Side-chain swaps in a nanobody against Csm2

The site on the CRISPR system Cms protein Csm2 from Chromatiaceae poses a problem of mixed chemistry. Its largely helical surface sets nonpolar side chains among glutamates, lysines and an arginine, so a binder must cover the greasy parts while leaving the charges with water or a polar partner. The binder here is a nanobody (VHH).

Target sequence: MDLSRVRFGANLEAQLFNEVAQRCAKTISESNQRCNKPSQLRRFYDELLMWVAKVEQAPERFAEYRPFILMLNAKAAYAKGRDLVDANFVALLNHCLRQAEDAKTLGQVKLFLEAFLGFYKAERPREN

Starting nanobody: EVQLVESGGGLVQPGGSLRLSCAASGFLSILFYPIGWVRRAPGKGEELVAYIVAVAGLTDYADSVKGRFTISADISKNTAYLQMNSLRVEDTAVYYCAKLSFMFGLTPDHWGQGTLVTVSS

Structure prediction before any mutation:
Amino acid sequence: MDLSRVRFGANLEAQLFNEVAQRCAKTISESNQRCNKPSQLRRFYDELLMWVAKVEQAPERFAEYRPFILMLNAKAAYAKGRDLVDANFVALLNHCLRQAEDAKTLGQVKLFLEAFLGFYKAERPREN
Amino acid sequence: EVQLVESGGGLVQPGGSLRLSCAASGFLSILFYPIGWVRRAPGKGEELVAYIVAVAGLTDYADSVKGRFTISADISKNTAYLQMNSLRVEDTAVYYCAKLSFMFGLTPDHWGQGTLVTVSS
């Protein structure tokens, strides 16, 4: 899976929350029809939102929260072992979360995954 | 609780300028959400005139206001602004600040109370 355009920090690509997110959604929607249900992918985003809320209230505590944000990678690996998500989703999530190094990049990662899930629902519209 | 409070509306002559402010309070940080301005005029539907993604440094505008309106944000004040220049009678509307979501095609999920802008001679 090509993740080279999924970049956060300074100088964001104008298409990051549109074309880039849409391509990721298409690739993952096509990679394994027996896993990656929209509800399964949404659970990782919903858990990330809990950490975003904490950082929103106390951005100076980001370093305290970062280990728990990165634990989502372990949860995704566990879900992959149970055939709930595949290697492409795990790779996307890991690639995004390792770039969340402060409140600003966490916010960019959150918005990217939000856009990704919006496009993903359109790719698999009759699944929960 | 999310609160968006608009200000800066008023009566202005055609060709004039106004600056609208949207102060976000409660648990909302405008760093993490797209913030937009939506207007409603009598007998017309809603129009998203501008939005900003402060954390990404991205802005966009409706064709009806490009070159005349500028959206900006001051993260330290948790406030978004809409600078409206070269105002026209057809810009007369109630302007709402809104929290938007990419998950639903940039539709608002929270709104302020609105501020009235009247452009007339």
């Amino acid at each position: 899976m090509d993740l080279s355009r999924v970049r956060f920090g300074a100088n964001l690509e104008a298409q990051l929350f549109n074309e880039v997110a849409q391509r990721c959604a298409k690739t993952i929607s096509e990679s394994n029809q027996r896993c990656n249900k929209p509800s399964q992918l949404r659970r990782f985003y919903d858990e990330l939102l809990m950490w975003v809320a904490k950082v929103e209230q106390a951005p100076e505590r980001f370093a305290e929260y970062r280990p728990f944000i990165l634990m989502l990678n372990a949860k995704a690996a566990y879900a992959k072992g149970r055939d709930l998500v595949d290697a492409n989703f795990v790779a996307l999530l890991n690639h995004c979360l390792r770039q969340a190094e402060d409140a600003k990049t966490l916010g960019q990662v959150k918005l990217f995954l939000e856009a990704f899930l919006g496009f993903y629902k359109a790719e698999r519209p009759r699944e929960n | 609780e999310v609160q968006l409070v608009e200000s800066g509306g008023g009566l202005v002559q055609p060709g004039g300028s106004l600056r609208l402010s949207c102060a976000a309070s409660g648990f909302l940080s405008i760093l993490f959400y797209p913030i937009g301005w939506v207007r409603r005029a009598p007998g017309k539907g809603e129009e998203l005139v501008a939005y900003i993604v402060a954390v990404a440094g991205l802005t966009d505008y409706a064709d009806s206001v490009k070159g005349r309106f500028t959206i900006s944000a001051d993260i330290s004040k948790n406030t978004a602004y809409l600078q409206m220049n070269s105002l026209r009678v057809e810009d007369t509307a109630v302007y709402y600040c809104a929290k938007l979501s990419f998950m639903f095609g940039l539709t608002p999920d929270h709104w302020g109370q609105g501020t009235l802008v009247t452009v007339s001679s």

All structures and effects described here come from computation rather than measurement. Residues are numbered sequentially along each chain, not by an antibody scheme. Each round alters the incumbent, meaning the best design so far, and every swap is in the binder.

At the start, the binder's CDR1 loop lies against target V52, E56, Q57, G107, K110 and L111. CDR2 meets target F17, K104, G107 and Q108, while CDR3 reaches from target F17 and L111 across E114, A115 and L117 to R42 and Y45.

Round 1 swaps F to E at position 32 in CDR1. In this variant, predicted recognition of the target is far poorer. The phenylalanine rests against target V52, E56 and G107, with its backbone hydrogen-bonded to target K110, whereas the variant cannot be placed reliably. Glutamate probably fails because it removes a broad nonpolar surface and brings a negative charge close to target E56.

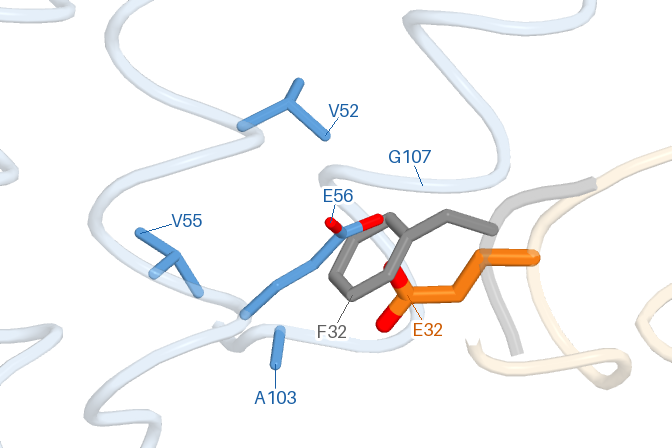
The F to E swap at binder position 32 near target V52, E56 and G107, with the old side chain in gray, the new one in orange and target residues in blue. These views use one predicted model apiece and draw its polar contacts as dashes; the text counts only contacts that most of the models share.

Round 2 swaps V to Y at position 55 in CDR2. The change is predicted to reduce affinity sharply. Valine sits against target K104, G107 and Q108 and makes a backbone hydrogen bond to that glutamine. With tyrosine, no dependable complex emerges, which suggests that the loop runs too close to the helix to admit a large ring.

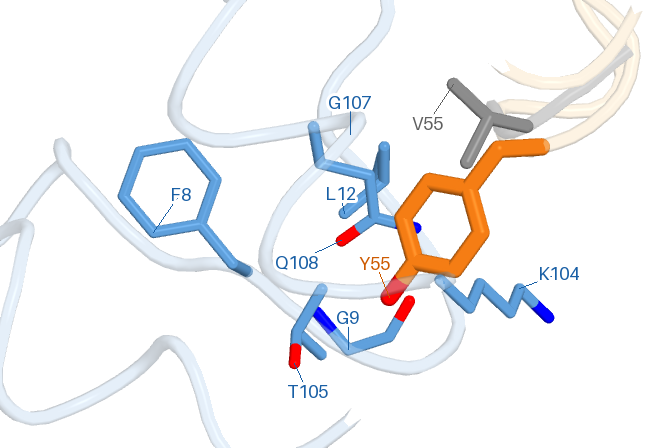
The V to Y swap at binder position 55, laid onto the incumbent's pose, near target L12, K104, G107 and Q108.

Round 3 combines F to Y at position 32 with V to Q at position 55. Modelled association is strongly disfavored relative to the incumbent. Both original side chains are nonpolar and touch target G107, and both replacements add size and a polar group that may be costly to bury. The variant's placement is uncertain, and the loss cannot be assigned to either swap.

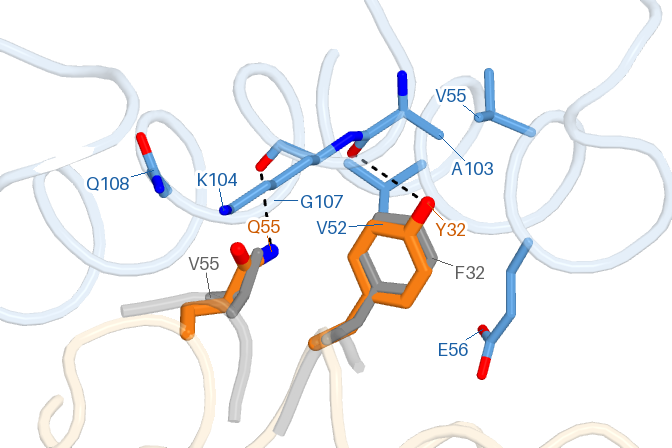
The F to Y swap at binder position 32 and V to Q at position 55, near target V52, E56, G107 and Q108.

Round 4 swaps F to L at position 102 and M to L at position 103, both in CDR3. Predicted recognition is much poorer. Binder F102 contacts target F17, L111, E114 and A115, and binder M103 lies along target R42, Y45, E114 and L117. The double variant finds no well-defined binding position. Keeping both residues hydrophobic is evidently not enough, although this round does not show which shape matters.

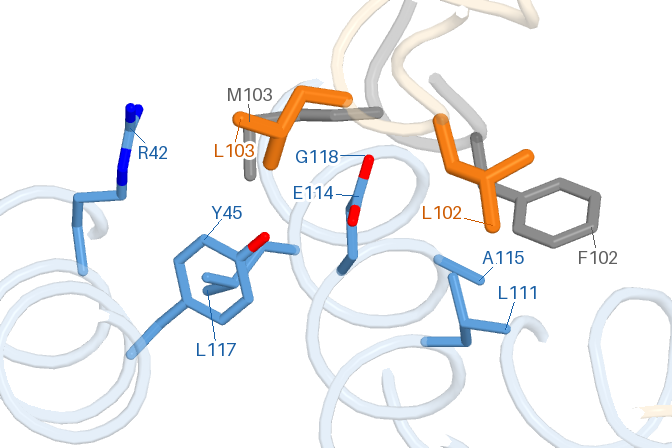
The F to L swap at binder position 102 and M to L at position 103, near target R42, Y45, L111 and E114.

Round 5 pairs S to N at position 29 in CDR1 with S to K at position 101 in CDR3. Together they greatly reduce computed affinity. Each serine meets a target glutamate: binder S29 hydrogen-bonds through its backbone to E56, and binder S101 hydrogen-bonds to E114. Lysine might seem a natural partner for the latter, but there is no trustworthy structure to show a salt bridge. Either larger side chain could be disturbing a close polar fit.

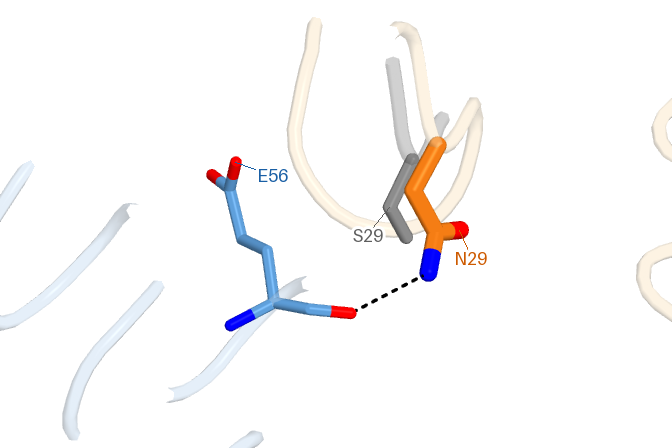
The S to N swap at binder position 29, beside target E56.

Round 6 swaps M to N at position 103. For this binder, predicted association is heavily disfavored, and its position on the target is unresolved. Methionine is long and flexible enough to lie against target Y45 and L117 as well as R42 and E114. The shorter, polar asparagine probably cannot supply that nonpolar cover.

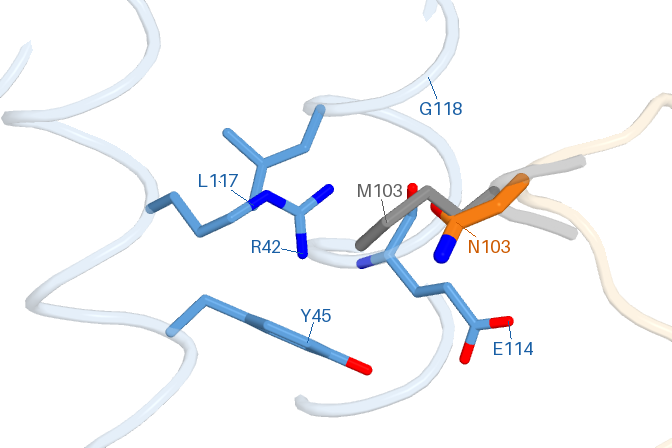
The M to N swap at binder position 103, near target R42, Y45, E114 and L117.

Round 7 swaps P to W at position 34 in CDR1. Modelled recognition is far poorer, so the starting design remains the incumbent. The compact proline rests on target L111, while the tryptophan variant yields no credible arrangement. Crowding by the bulky indole is a likely cause.

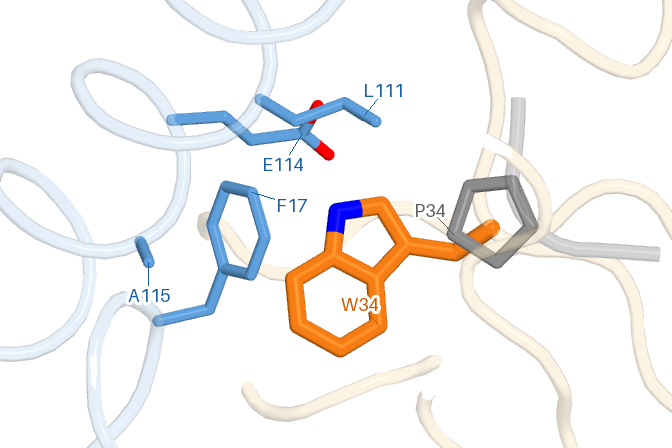
The P to W swap at binder position 34, near target F17, L111, E114 and A115.

Round 8 swaps V to A at position 55. This change greatly enhances predicted affinity, and the variant becomes the incumbent. Alanine gives up the valine's packing against target K104, G107 and Q108 but keeps the backbone hydrogen bond. The gains appear in CDR1, where binder L31 now meets target A103 and K104, and binder F32 reaches target L106. A smaller residue at position 55 seems to let the neighboring loop settle onto the helix, which also fits the result with tyrosine.

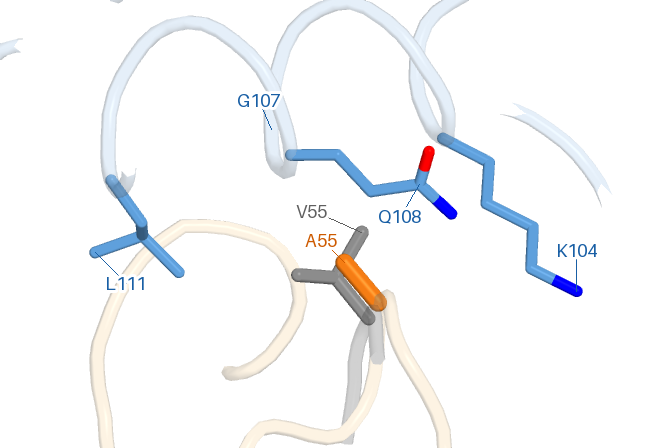
The V to A swap at binder position 55, near target K104, G107, Q108 and L111.

Round 9 swaps L to N at position 31 in CDR1. Computed association is disfavored relative to the new incumbent. Asparagine forms a hydrogen bond to the backbone of target A103, replacing the leucine's packing against target A103 and K104. The bond apparently does not repay the lost nonpolar contact and the cost of taking an amide out of water.

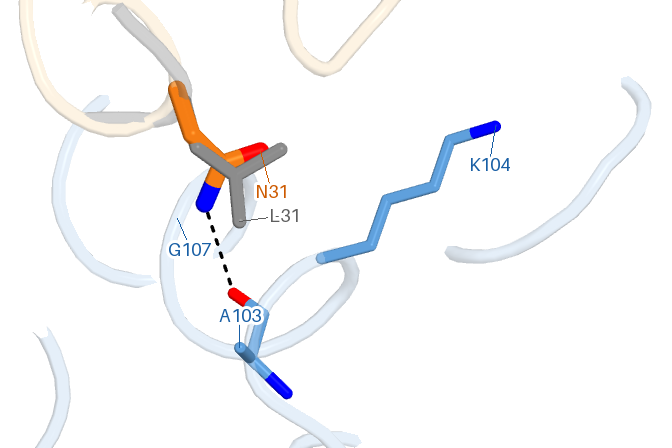
The L to N swap at binder position 31, near target A103, K104 and G107.

Round 10 swaps P to A at position 34. Predicted recognition is better, and the swap is carried forward. Alanine only grazes target L111, where proline made firmer contact, but binder F32 gains a contact with target A103. Removing the proline ring may give CDR1 the room or backbone freedom to seat that phenylalanine more fully.

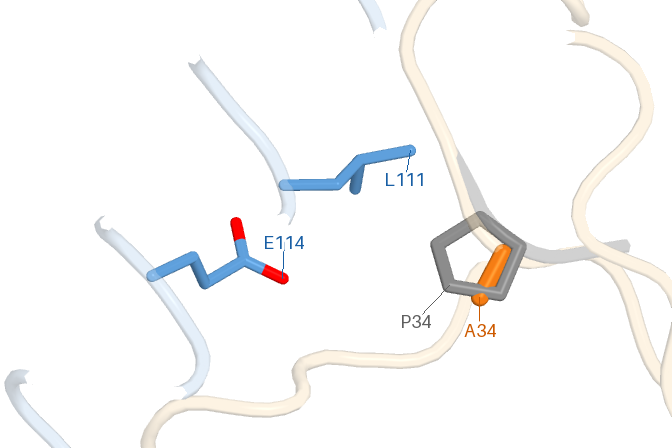
The P to A swap at binder position 34, near target L111 and E114.

Round 11 combines Y to H at position 33 in CDR1 with A to S at position 54 in CDR2. The pair lowers expected affinity and is dropped. Histidine retains a hydrogen bond to target E56 and adds one to target K110, but lacks the tyrosine's packing against the glutamate. Position 54 has no lasting target contact in either form. Elsewhere, binder V53 loses touch with target F17, and binder L58 with target A14. Lost packing may outweigh the added bond, though the effects of the two swaps cannot be separated.

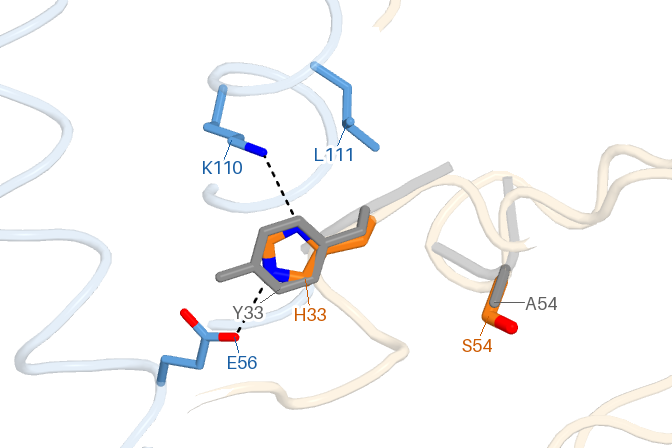
The Y to H swap at binder position 33 and A to S at position 54, with target E56, K110 and L111.

Round 12 swaps S to Y at position 29. Predicted association is less favorable than for the incumbent. Tyrosine preserves the packing and backbone hydrogen bond with target E56 and also reaches target P59, yet binder F32 loses its contact with target A103. The added contact at the rim may come at the price of shifting CDR1.

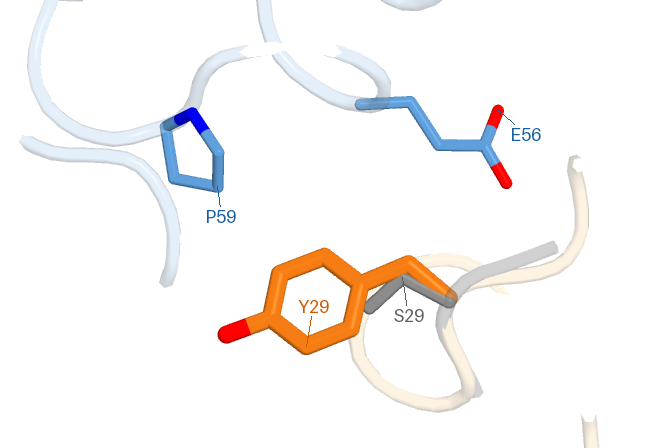
The S to Y swap at binder position 29, near target E56 and P59.

Round 13 swaps V to L at position 53 in CDR2 and F to L at position 102. Modelled recognition improves, and both swaps enter the incumbent. Binder L53 contacts target F17, as the valine did. Binder L102 no longer reaches that ring but keeps target L111, E114 and A115, including the backbone hydrogen bond to the glutamate. Binder A55 now nestles against target G107 and Q108, while binder L58 parts from target A14 and binder M103 from target E114.

The two leucines may share the nonpolar patch more comfortably, but neither can be credited alone. Since L102 is acceptable here, suspicion for round 4 shifts toward leucine at position 103, with the caution that the surrounding sequence has changed.

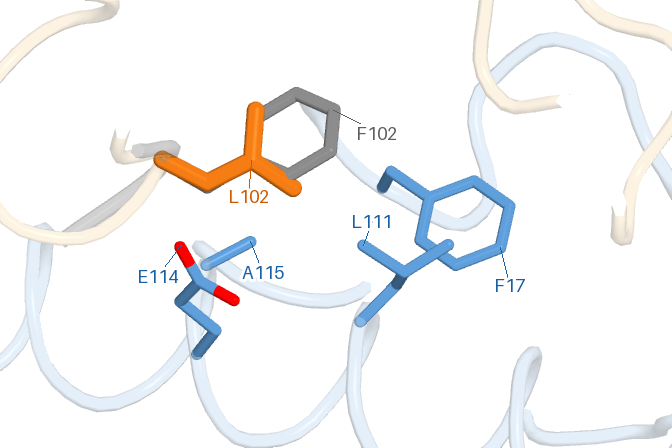
The F to L swap at binder position 102, near target F17, L111, E114 and A115.

Round 14 pairs L to Q at position 31 with A to L at position 56 in CDR2. Predicted affinity falls steeply. Glutamine only skims target A103, K104 and nearby residues, where leucine was well seated. Binder L56 keeps target F17 and adds target L12 and Q108, but the adjacent binder A55 loses its packing against target G107 and Q108. Polarity at position 31, bulk at position 56 or both may loosen the fit along the helix.

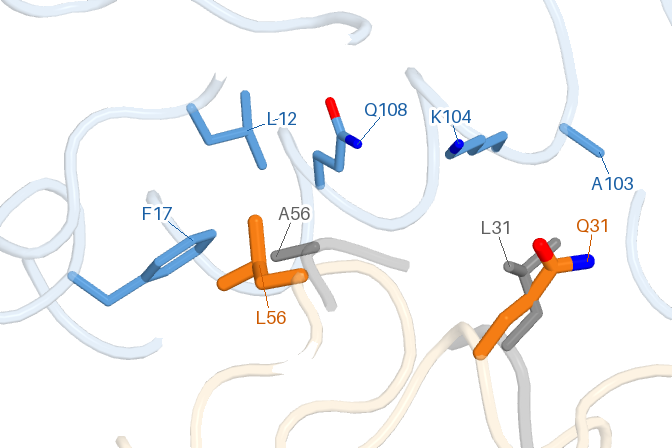
The L to Q swap at binder position 31 and A to L at position 56, near target L12, F17, A103, K104 and Q108.

Round 15 swaps S to I at position 101. Modelled association is disfavored relative to the incumbent. By now the serine makes only glancing contact with target E114, as does isoleucine, and binder M103 regains its contact with that glutamate. These contacts do not explain the decline.

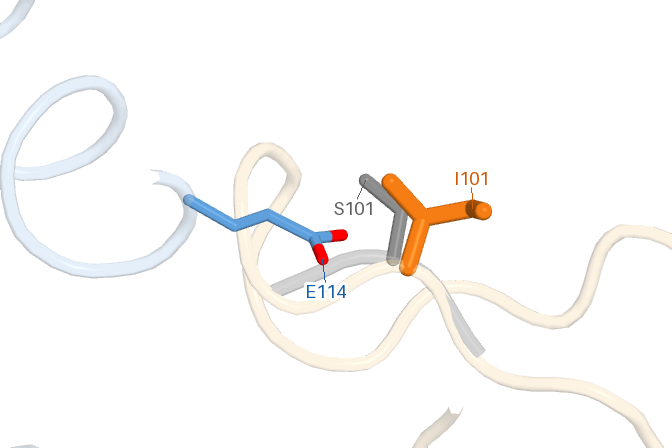
The S to I swap at binder position 101, beside target E114.

Round 16 swaps S to I at position 29. Computed recognition is poorer. Isoleucine scarcely meets target E56, and the backbone hydrogen bond disappears. Binder L28 picks up target E56 and P59, but binder F27 loses target Q57 and binder Y33 loses its packing against target E56. The branched side chain appears to rearrange CDR1, so this result and the tyrosine variant both point to a preference for a small residue.

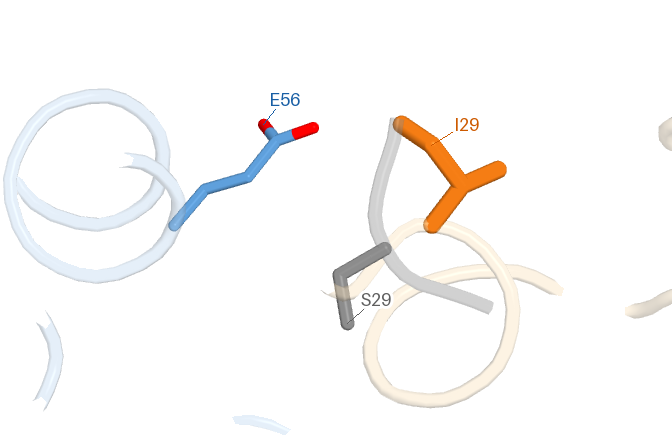
The S to I swap at binder position 29, beside target E56.

Round 17 swaps F to R at position 32. The change is expected to reduce affinity severely. In the incumbent, the ring occupies a mostly nonpolar site formed by target V52, V55, E56, A103, L106 and G107. The arginine variant has no reliable placement, despite a charge complementary to target E56. With both charges faring badly here, the likely requirement is an uncharged side chain of suitable shape.

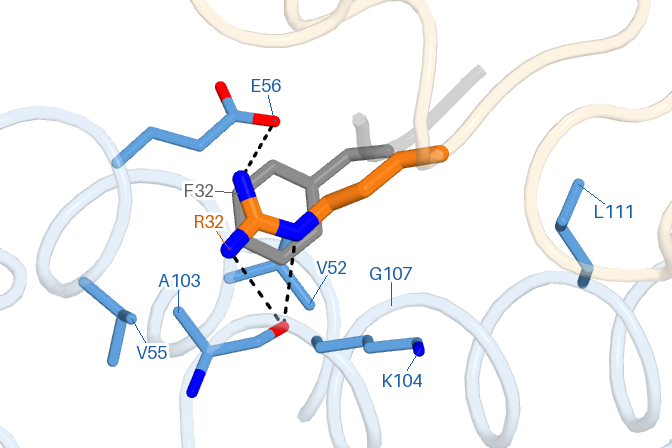
The F to R swap at binder position 32, near target V52, V55, E56, A103 and G107.

Round 18 swaps F to S at position 104 in CDR3. Predicted association is about on par with the incumbent, which is retained. The phenylalanine merely brushes target R42, and serine makes no persistent contact, while binder M103 again touches target E114. The ring seems to contribute little to the interface.

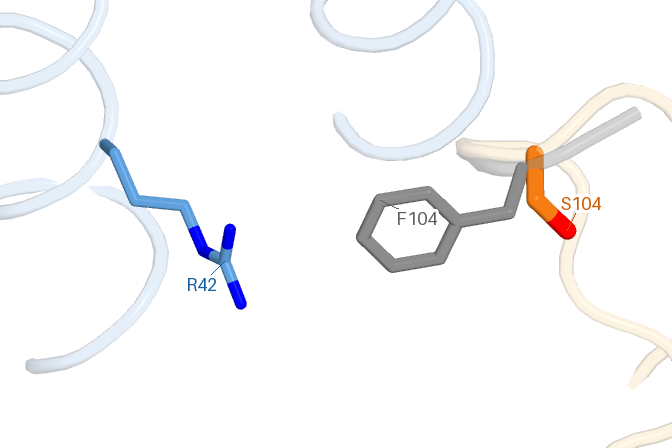
The F to S swap at binder position 104, near target R42.

The best design overall is the one from round 13, carrying P to A at position 34, V to L at position 53, V to A at position 55 and F to L at position 102. It is predicted to bind far better than the starting nanobody, and its interface is modelled with confidence.

Final nanobody: EVQLVESGGGLVQPGGSLRLSCAASGFLSILFYAIGWVRRAPGKGEELVAYILAAAGLTDYADSVKGRFTISADISKNTAYLQMNSLRVEDTAVYYCAKLSLMFGLTPDHWGQGTLVTVSS

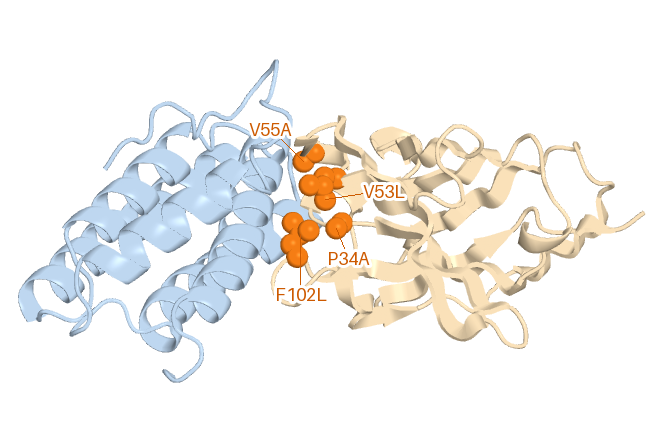
The whole final complex, with the target in pale blue, the binder in pale orange and the side chains that differ from the start as orange spheres.

Against this target, the predictions favor a closely fitted nonpolar interface. In CDR1, binder F32 fills the site between target V52 and G107, and binder L31 covers target A103 and K104. In CDR2, binder L53, A56 and L58 gather around target F17. In CDR3, binder L102 lies on target L111 and A115, and the long, flexible binder M103 extends to target R42, Y45 and L117. The leucines at positions 53 and 102 are supported only as a pair. Hydrogen bonds come largely from the binder's backbone, at positions 29, 32, 55 and 102, to target E56, K110, Q108 and E114 respectively, with binder Y33 also bonding to target E56.

The predictions also favor small residues where the loops approach the helices, namely serine at binder position 29 and alanine at positions 34 and 55. Serine is preferred to isoleucine at position 101, while position 104 tolerates the loss of its ring. They disfavor charge at position 32, polar amides at positions 31 and 103, and bulk at positions 29, 34 and 55. An added hydrogen bond or rim contact tends to bring no predicted benefit when existing packing is lost with it.